# Reading a Carrier Domain: What a Helical Binder Needs to Say to It

How do you hold on to a surface that is greasy in the middle and charged around the edge? Leucine, methionine and phenylalanine side chains offer a binder somewhere to bury nonpolar surface, but arginines stand close by, an aspartate sits at one side, and small hydroxyl residues are scattered between. A binder must cover the grease without stranding a charge, and answer the charges without giving up the grease.

The target is a carrier domain-containing protein from Nocardia terpenica, and the binder is a small helical protein of 90 residues. Everything said here about structure or binding is calculated; none of it has been measured at the bench.

The target's sequence: MSDSVEPGADVVAWHITESWRRALGVPEIADDDDFFELGGNSLLVTRIVSYLRRELQVEVEMLQVFDTSCFGEFRSVVEESVARSKESAHER

The starting binder's sequence: SPPELSEEEEERLRERRRRYFEYVTKQDKDEAIRQVKELLAELAEIEDEDSERYEEIKEQARLLVDLYLEAFRDDPELQRYFRRARELLQ

Backbone model:
């Protein structure tokens, strides 16, 4: 009945950053950081994907992290996916 | 609608995927098993199997096992191990 409160753009961006911070154990993530250069591995990818699917309810796949391993690019792709998800729900 | 990639972008993604699977298969097979065992051990320590935390770790384990089943498709011992792990995660 009542819709979940839709997260604002700053909340979405915060979760994307948090997913990497938690997985990698680092205090900050910059747009030009590369996941694998920061010590990422396949186990940590699963943690990012599971976190984002749960918190943002967005379809993120394992290979997407590999394909966009630079943080700024990854964030943009996920933000775009979240926006598309909201547009699809709105059409009906 | 899903975005369409150019032929050049598709080829770049295929090459990156190929390099990644080559990297994964060059890594120590014991490390791949250890990572899955770590997630299974975390599941065993969670008392409430209906909790969101249990479901989150279970999803992580399923994702990793599926990745390794694809990456190690030519290794019969690893195939047997990861298929059994997948059964435990049902």
């Amino acid at each position: 009945m009542s819709d979940s409160v839709e997260p604002g753009a700053d909340v979405v961006a915060w979760h994307i950053t948090e997913s990497w911070r938690r997985a990698l154990g680092v205090p900050e993530i910059a747009d030009d950081d590369d996941f694998f250069e920061l010590g990422g591995n396949s186990l940590l990818v699963t943690r990012i994907v599971s976190y984002l699917r749960r918190e943002l309810q967005v379809e993120v796949e394992m290979l997407q992290v590999f394909d966009t391993s630079c943080f700024g690019e990854f964030r943009s792709v996920v933000e775009e996916s979240v926006a598309r998800s909201k547009e699809s729900a709105h059409e009906r | 609608s899903p975005p369409e990639l150019s032929e050049e972008e598709e080829e770049r993604l295929r090459e990156r995927r190929r390099r990644y699977f080559e990297y994964v298969t060059k890594q120590d097979k014991d490390e791949a098993i250890r990572q899955v065992k770590e997630l299974l051990a975390e599941l065993a320590e969670i008392e409430d199997e209906d909790s969101e935390r249990y479901e989150e770790i279970k999803e992580q384990a399923r994702l990793l096992v599926d990745l390794y089943l694809e990456a190690f498709r030519d290794d019969p011992e690893l195939q047997r191990y990861f298929r059994r792990a997948r059964e435990l995660l049902q």

The binder's helix 1 lies near the target's Phe66 and Asp67. Helix 2 approaches Leu43 and Arg47. Helix 3 runs over Ser42, Thr46, Ser50 and Met62, with Arg53 and Arg54 alongside. Each mutant below is compared with the current lead, which at first is this starting design.

## Helix 3 across the nonpolar patch

Would isoleucine in place of the binder's Leu63, together with phenylalanine in place of its Tyr20, help or hurt the interaction with the target? Leu63 packs against the target's Thr46, Val49 and Met62. Tyr20, on helix 1, packs against Phe36 and Phe66 and hydrogen-bonds to Ser42. Hurt, the prediction says, and the lead stays. The model no longer places the mutant with confidence, so there are no new contacts to read. Phenylalanine lacks tyrosine's hydroxyl, but nothing here separates that loss from the change at Leu63.

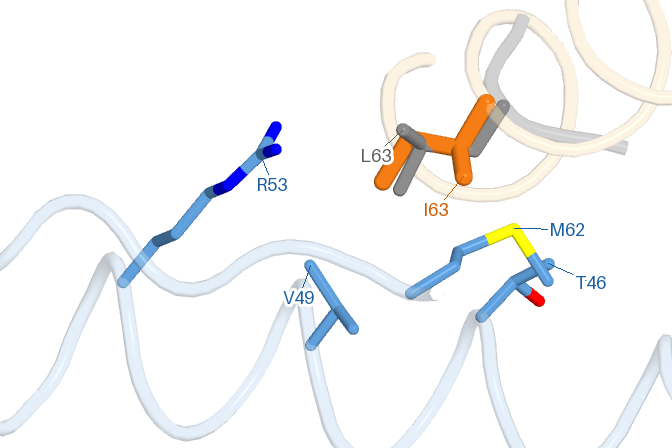
Isoleucine in place of the binder's Leu63, near the target's Thr46, Val49, Arg53 and Met62; the old side chain is gray, the new one orange and the target's residues blue. Here and below, any dashes link polar atoms that lie close in one sampled model; only those that persist from model to model count as bonds in the text.

Does leucine in place of Glu56, with isoleucine in place of Leu67, confer improved recognition of the target? Glu56 packs against Arg54 and forms a salt bridge with it, while its backbone hydrogen-bonds to Ser50. Leu67 packs against Met62. No; predicted recognition worsens greatly, and the lead is unchanged. Again no trustworthy placement emerges. A likely contributor is that leucine has no charge with which to answer Arg54.

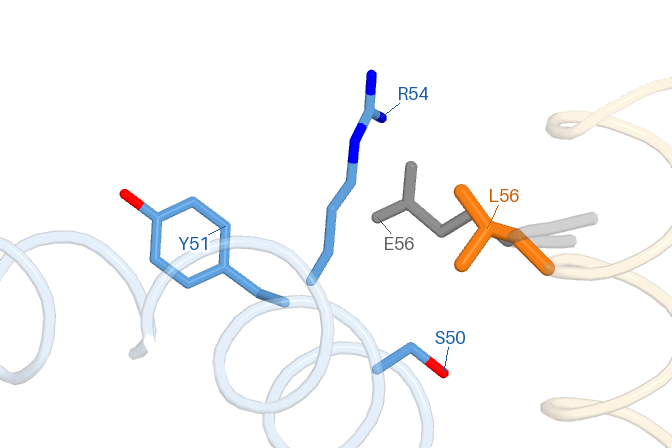
Leucine in place of the binder's Glu56, with the target's Ser50, Tyr51 and Arg54.

Does aspartate in place of Leu64, alongside methionine in place of Leu67, undermine what the current lead already does well? Leu64 packs against Ser42, Leu43 and Thr46, and Leu67 against Met62. Yes, by a large predicted margin, so this mutant is set aside. Its position on the target is too uncertain to interpret. The probable trouble is a negative charge where a nonpolar side chain had been covering Leu43, though the change at Leu67 came with it.

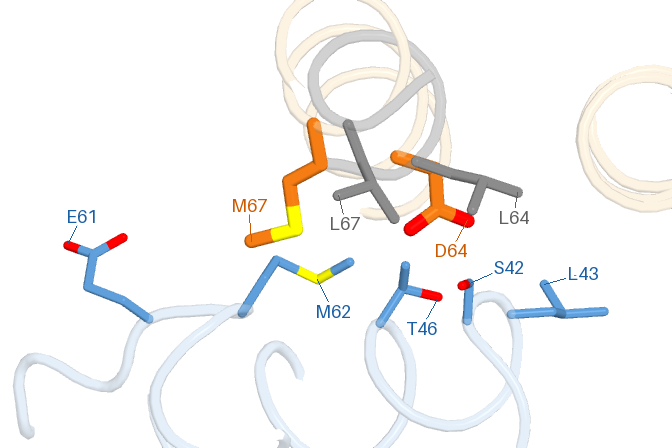
Aspartate in place of Leu64 and methionine in place of Leu67, the mutant laid onto the earlier design's pose, with the target's Ser42, Leu43, Thr46, Glu61 and Met62.

Would glutamine in place of Leu67, paired with arginine in place of Glu52, help or hurt? Leu67 packs against Met62; Glu52 only brushes Arg54. Hurt, and badly, according to the model; the lead holds. No reliable contacts can be given for the mutant. Two things may matter: a polar side chain now faces Met62, and a positive charge sits near the positive Arg54. The pair cannot be untangled.

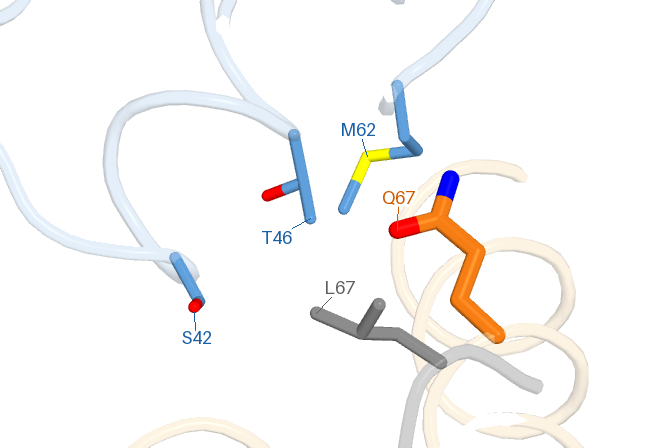
Glutamine in place of the binder's Leu67, the mutant laid onto the earlier design's pose, with the target's Ser42, Thr46 and Met62.

Does a triple mutant recognize the target better, with glutamine in place of Glu38, aspartate in place of Glu59 and isoleucine in place of Leu64? Glu38 forms a salt bridge with Arg47. Glu59 forms one with Arg53, and also packs against Ser50 and hydrogen-bonds to it. Leu64 covers Ser42, Leu43 and Thr46. No; recognition is predicted to be worse, and the lead remains. With no dependable pose, the blame cannot be assigned. Aspartate keeps the charge of Glu59 but is shorter, which may weaken its hold.

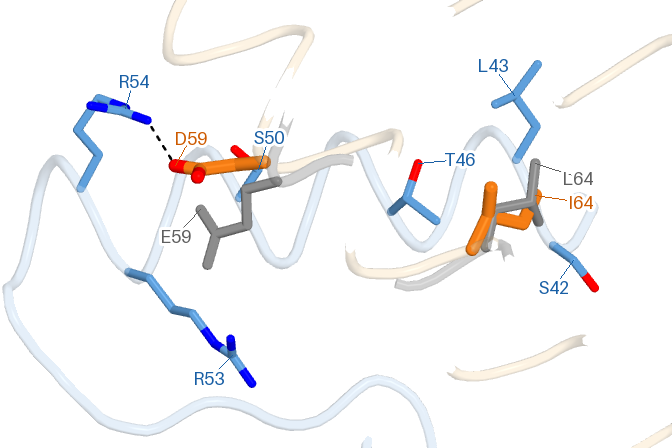
Isoleucine in place of Leu64 and aspartate in place of Glu59, with the target's Ser42, Leu43, Thr46, Ser50, Arg53 and Arg54.

## The charged rim and position 20

Now take the Glu38 mutation again in different company: glutamine in place of Glu38, with valine in place of Tyr81. Does this undermine what the current lead does well? Glu38 has its salt bridge with Arg47, while Tyr81, on helix 4, has no steady contact with the target. No, the mutant is predicted to build on it, with a plain improvement, and it becomes the current lead. Gln38 makes only light contact with Leu43 and Arg47, and Val81 still touches nothing. The charge at position 38 therefore seems dispensable in this setting, but the contacts don't explain the gain.

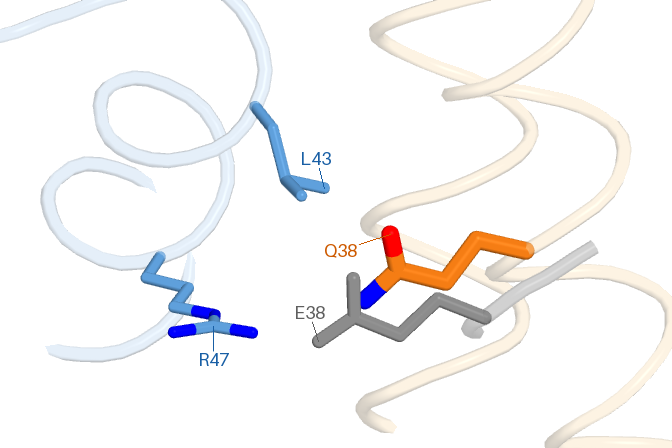
Glutamine in place of the binder's Glu38, with the target's Leu43 and Arg47.

Would methionine in place of Tyr20, joined by aspartate in place of Glu56, help or hurt? In this lead, Tyr20 packs against the target's Leu63 and Phe66, and Glu56 packs against Arg54 and forms a salt bridge with it. Help, and by a large predicted margin: both mutations are carried forward. Met20 keeps both nonpolar contacts. Asp56 keeps the salt bridge and adds a hydrogen bond to Ser50. Nearby, Val24 now packs against Phe66, Glu59 against Ser50, and Gln60 hydrogen-bonds to Arg47. The likely reason is that each replacement preserves the character its spot needs, nonpolar at 20 and acidic at 56; which one matters more is unknown.

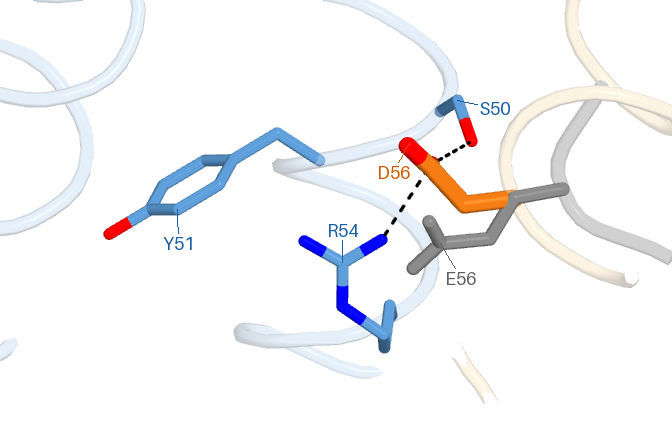
Aspartate in place of the binder's Glu56, with the target's Ser50, Tyr51 and Arg54.

## Helix 1 and the Leu64 contact

Does proline in place of Met20, along with phenylalanine in place of Leu13, confer improved recognition? Met20 packs against the target's Leu63 and Phe66, and Leu13 grazes that same Leu63. No; predicted recognition falls sharply, and the lead stands. Pro20 keeps only Phe66, and Phe13 loses steady contact. Arg16 gives up its packing and salt bridge with Asp67, and Arg17 its packing on Leu63. New contacts from Phe21 to Leu63 and from Gln27 to Ser42 don't make up for this. Proline fits poorly within a helix, which may be why its neighbours shift too.

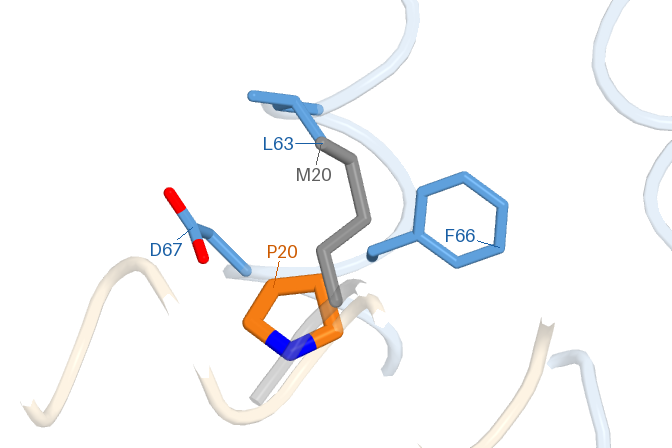
Proline in place of the binder's Met20, with the target's Leu63, Phe66 and Asp67.

Does another triple mutant undermine the lead: phenylalanine in place of Tyr23, asparagine in place of Gln35 and alanine in place of Leu64? Tyr23 packs against Phe36 and Phe66, Gln35 against Leu43, and Leu64 against Ser42, Leu43 and Thr46. Yes, heavily, by prediction, and nothing is carried forward. Phe23 keeps Phe36 alone, Asn35 rests lightly on Ser42 and Leu43, and Ala64 has only a faint contact with Thr46. Tyr68 gains a hydrogen bond to Ser42, while Gln60 loses its own to Arg47. Alanine is probably too small to cover what leucine covered.

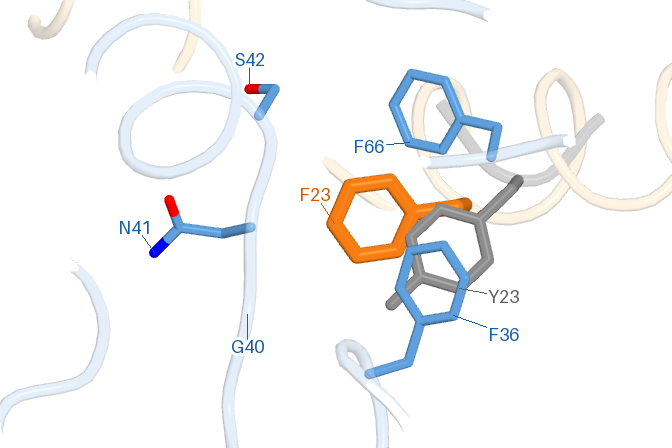
Phenylalanine in place of the binder's Tyr23, with the target's Phe36, Gly40, Asn41, Ser42 and Phe66.

Would asparagine in place of Arg17, lysine in place of Tyr23 and glutamate in place of Leu64 help or hurt? Arg17 packs against the target's Leu63; Tyr23 and Leu64 make the contacts just described for the lead. Hurt, severely, in the model's view, and the lead is kept. The binder now sits differently on the target. Asn17 packs against Phe36 and Phe66 and hydrogen-bonds to the backbone of Phe66, Lys23 skims Asn41, and Glu64 hydrogen-bonds to Ser50. Charged side chains at 23 and 64 may simply be unable to replace the nonpolar cover.

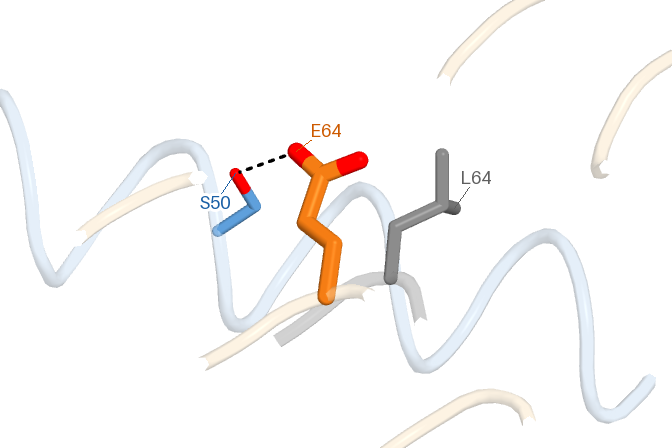
Glutamate in place of the binder's Leu64, the old binder laid onto the new pose, with the target's Ser50.

Does recognition improve with arginine in place of the binder's Leu63, aspartate in place of Tyr23 and glutamine in place of Arg19? Leu63 packs against Thr46, Val49 and Met62, Tyr23 against the two phenylalanines, and Arg19 barely reaches Asp67. No; it is predicted to worsen greatly, leaving the lead in place. The mutant has no pose worth trusting. The natural suspicion is that charges at 63 and 23 suit these nonpolar surroundings badly.

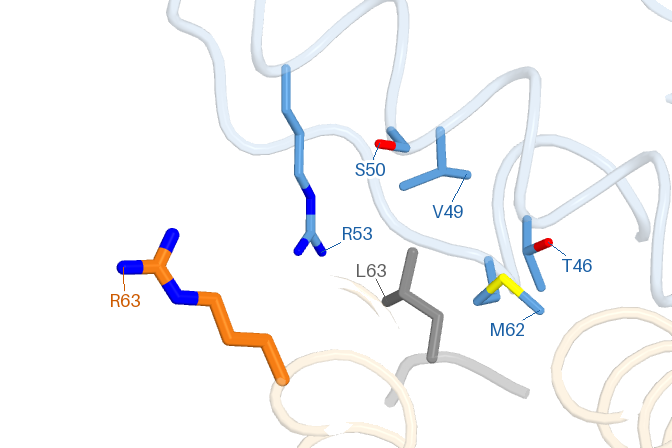
Arginine in place of the binder's Leu63, the mutant laid onto the earlier design's pose, with the target's Thr46, Val49, Ser50, Arg53 and Met62.

What if position 64 stays nonpolar? Does methionine in place of Leu64, with phenylalanine in place of Leu39, undermine the lead? Leu64 covers Ser42, Leu43 and Thr46, and Leu39 also packs against Leu43. Yes, and the predicted loss is large; the lead survives. The model cannot settle where the mutant sits. Both new side chains are nonpolar, so polarity is not the issue. Size or shape may be, but no contacts confirm it.

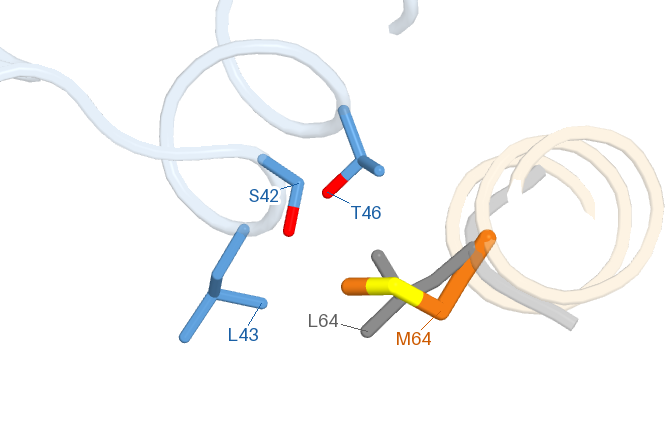
Methionine in place of the binder's Leu64, with the target's Ser42, Leu43 and Thr46.

Would phenylalanine in place of both Tyr23 and Tyr68, with glutamate in place of Leu64, help or hurt? Tyr23 packs against Phe36 and Phe66, Tyr68 against Ser42, and Leu64 against its usual three. Hurt, by a large computed margin, so the lead does not change. Once more there is no confident placement. Glutamate's charge against Leu43 is a reasonable suspect, but both tyrosines also lose their hydroxyls, and the three effects are not separated.

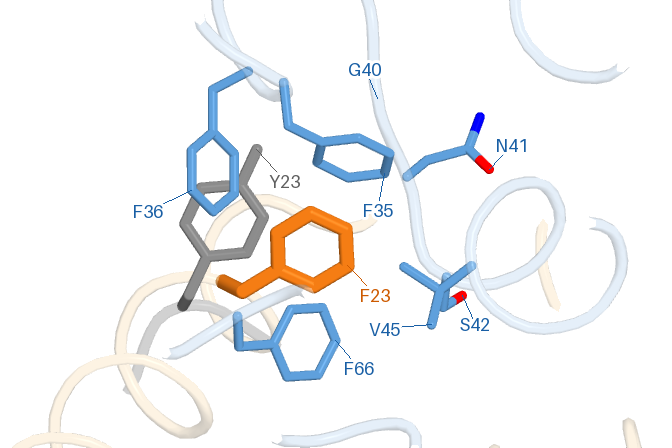
Phenylalanine in place of the binder's Tyr23, with the target's Phe35, Phe36, Gly40, Asn41, Ser42, Val45 and Phe66.

## Position 20 and its surroundings

Does tyrosine in place of Met20, with lysine in place of Arg17, confer improved recognition? Met20 packs against the target's Leu63 and Phe66, and Arg17 against Leu63. No; the model expects much poorer recognition, and Met20 and Arg17 stay. Yet Tyr20 and Lys17 keep those very contacts, and Glu52 even gains packing and a salt bridge with Arg54. The visible loss is Val24's packing on Phe66. That seems small for so large a drop, and the contacts don't fully explain it.

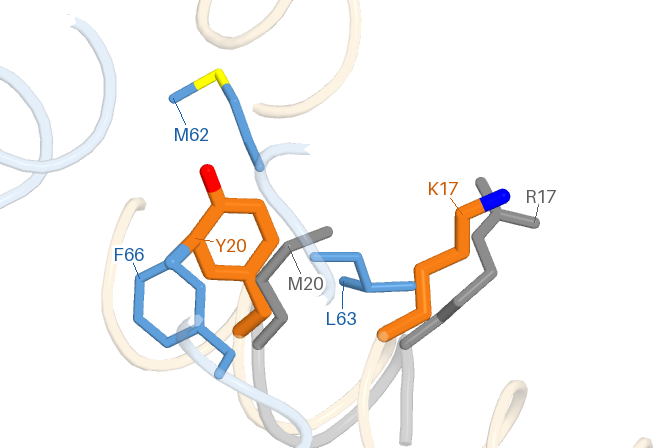
Tyrosine in place of Met20 and lysine in place of Arg17, with the target's Met62, Leu63 and Phe66.

Does leucine in place of Met20, plus histidine in place of Leu67, undermine the lead? Met20 touches the target's Leu63 and Phe66; the binder's Leu67 packs against Met62. Yes, strongly, by prediction, and the lead is retained. Leu20 keeps only Phe66. His67 packs against Met62 and Phe66 and hydrogen-bonds to Ser42, and Tyr23 hydrogen-bonds to the backbone of Ser42. Meanwhile Arg17 leaves Leu63 and Val24 leaves Phe66. Perhaps the added polar contacts don't repay the nonpolar ones lost.

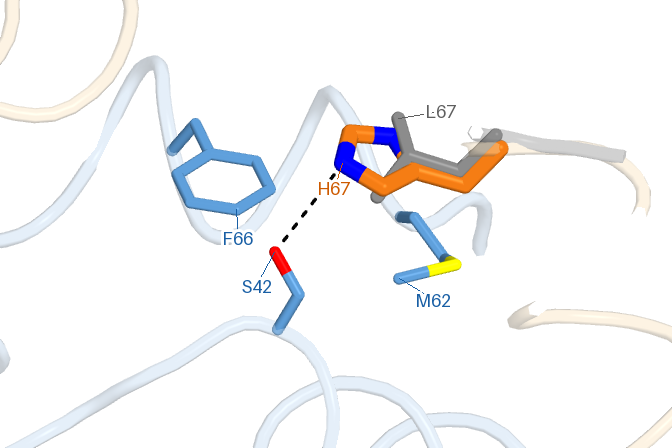
Histidine in place of the binder's Leu67, with the target's Ser42, Met62 and Phe66.

Would glutamine in place of Glu52, glutamate in place of Arg18 and arginine in place of Thr25 help or hurt? None of the three old residues has a steady contact with the target. Help, plainly, by prediction, and all three mutations enter the current lead. Gln52 now packs against Arg54, while Glu18 and Arg25 still touch nothing. Asp56 loses a hydrogen bond to Ser50. The new packing may contribute, but the contacts can't divide the credit.

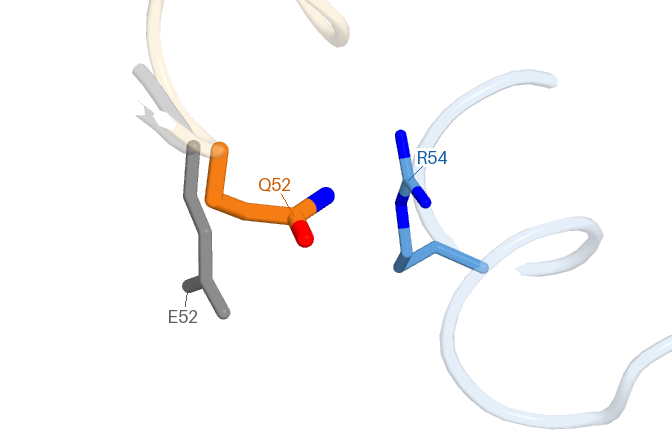
Glutamine in place of the binder's Glu52, with the target's Arg54.

Does leucine in place of Arg17, with glutamate in place of Pro3, confer improved recognition? Arg17 packs against the target's Leu63, and Pro3 lies clear of the target. No; predicted recognition is about the same, and the lead is kept as it was. Leu17 still packs against Leu63, Glu3 touches nothing, and Asp56 loses its backbone hydrogen bond to Ser50. The preserved packing suggests that position 17 works here through nonpolar contact more than charge.

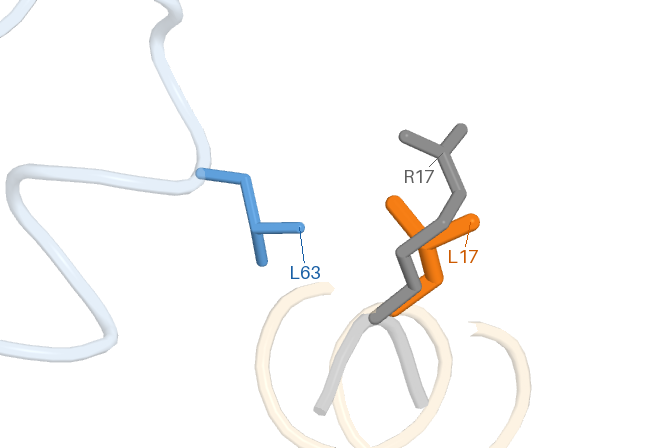
Leucine in place of the binder's Arg17, with the target's Leu63.

Does tyrosine in place of Met20, now with glutamate in place of Gln52, undermine the lead? Met20 packs against Leu63 and Phe66, and Gln52 against Arg54. Yes, by a wide predicted margin, and both residues stay. Tyr20 keeps only Phe66. Glu52 packs against Arg54 and adds a salt bridge, and Asp56 gains a hydrogen bond to Ser50. But Val24 loses Phe66, as it did with the earlier Tyr20 mutant, and Leu67 loses Met62. Tyrosine's bulky ring may cost nonpolar contact around it.

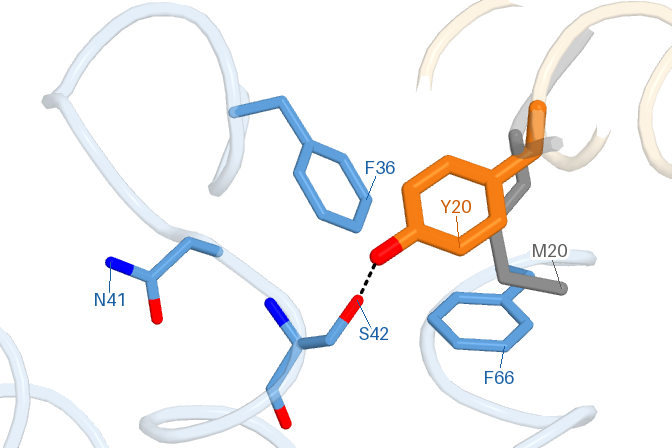
Tyrosine in place of the binder's Met20, the old binder laid onto the new pose, with the target's Phe36, Asn41, Ser42 and Phe66.

## Leu64 beside Tyr68

Would methionine in place of Leu64, with arginine in place of Tyr68, help or hurt? Leu64 packs against Ser42, Leu43 and Thr46, and Tyr68 against Ser42. Hurt, and greatly, the model predicts; the lead is untouched. Met64 holds only Leu43, and Arg68 just grazes Ser42. Met20 gains Met62, but Val24 loses Phe66, and Asp56 and Glu59 lose hydrogen bonds to Ser50. Methionine, though nonpolar, apparently doesn't reproduce leucine's cover.

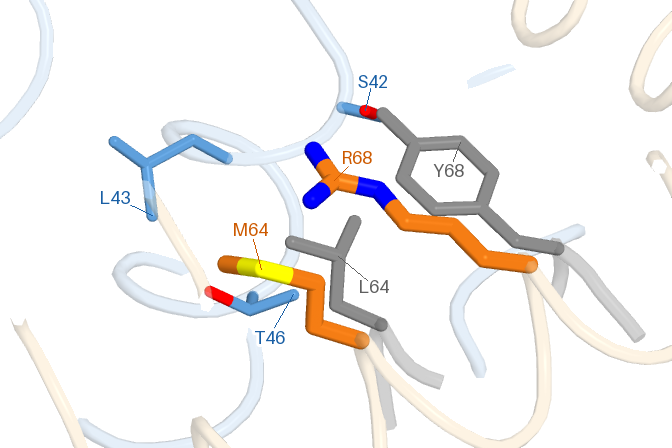
Methionine in place of Leu64 and arginine in place of Tyr68, with the target's Ser42, Leu43 and Thr46.

## The whole interface

The best predicted design is therefore the lead that gained Gln52, Glu18 and Arg25, which also carries Gln38, Val81, Met20 and Asp56. It is predicted to be far better than the starting design.

The final binder's sequence: SPPELSEEEEERLRERRERMFEYVRKQDKDEAIRQVKQLLAELAEIEDEDSQRYEDIKEQARLLVDLYLEAFRDDPELQRVFRRARELLQ

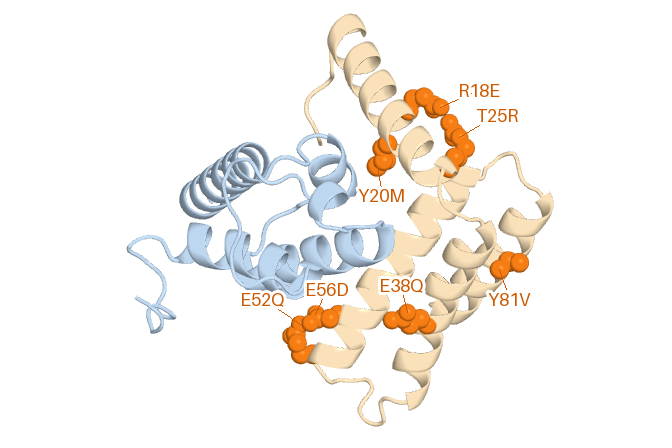
The whole final complex, target pale blue and binder pale orange, with the side chains that differ from the start as orange spheres.

So what does this target want from a binder? The predictions favor a nonpolar core on helix 3. Leucine at 64 is the firmest lesson: acids, alanine, isoleucine and methionine all accompany losses there, though always beside other mutations. Leucines at 63 and 67 also look worth keeping, with the same caution.

On helix 1, the predictions favor methionine at 20, facing the target's Leu63 and Phe66; proline, leucine and tyrosine in its place all come with large losses. Tyr23 is best left alone, since no mutant that changes it does well. Position 17 tolerates leucine, provided the packing on Leu63 remains.

Around the rim, the arginines favor acids where the contact is close: aspartate at 56 for Arg54, glutamate at 59 for Arg53. But more charge isn't always better. Glutamine serves at 38 and 52 in the best design, and a new salt bridge from position 52 doesn't rescue either mutant in which it appears. What the predictions advise against is putting charge into the nonpolar core, or trading its close cover for an extra polar contact.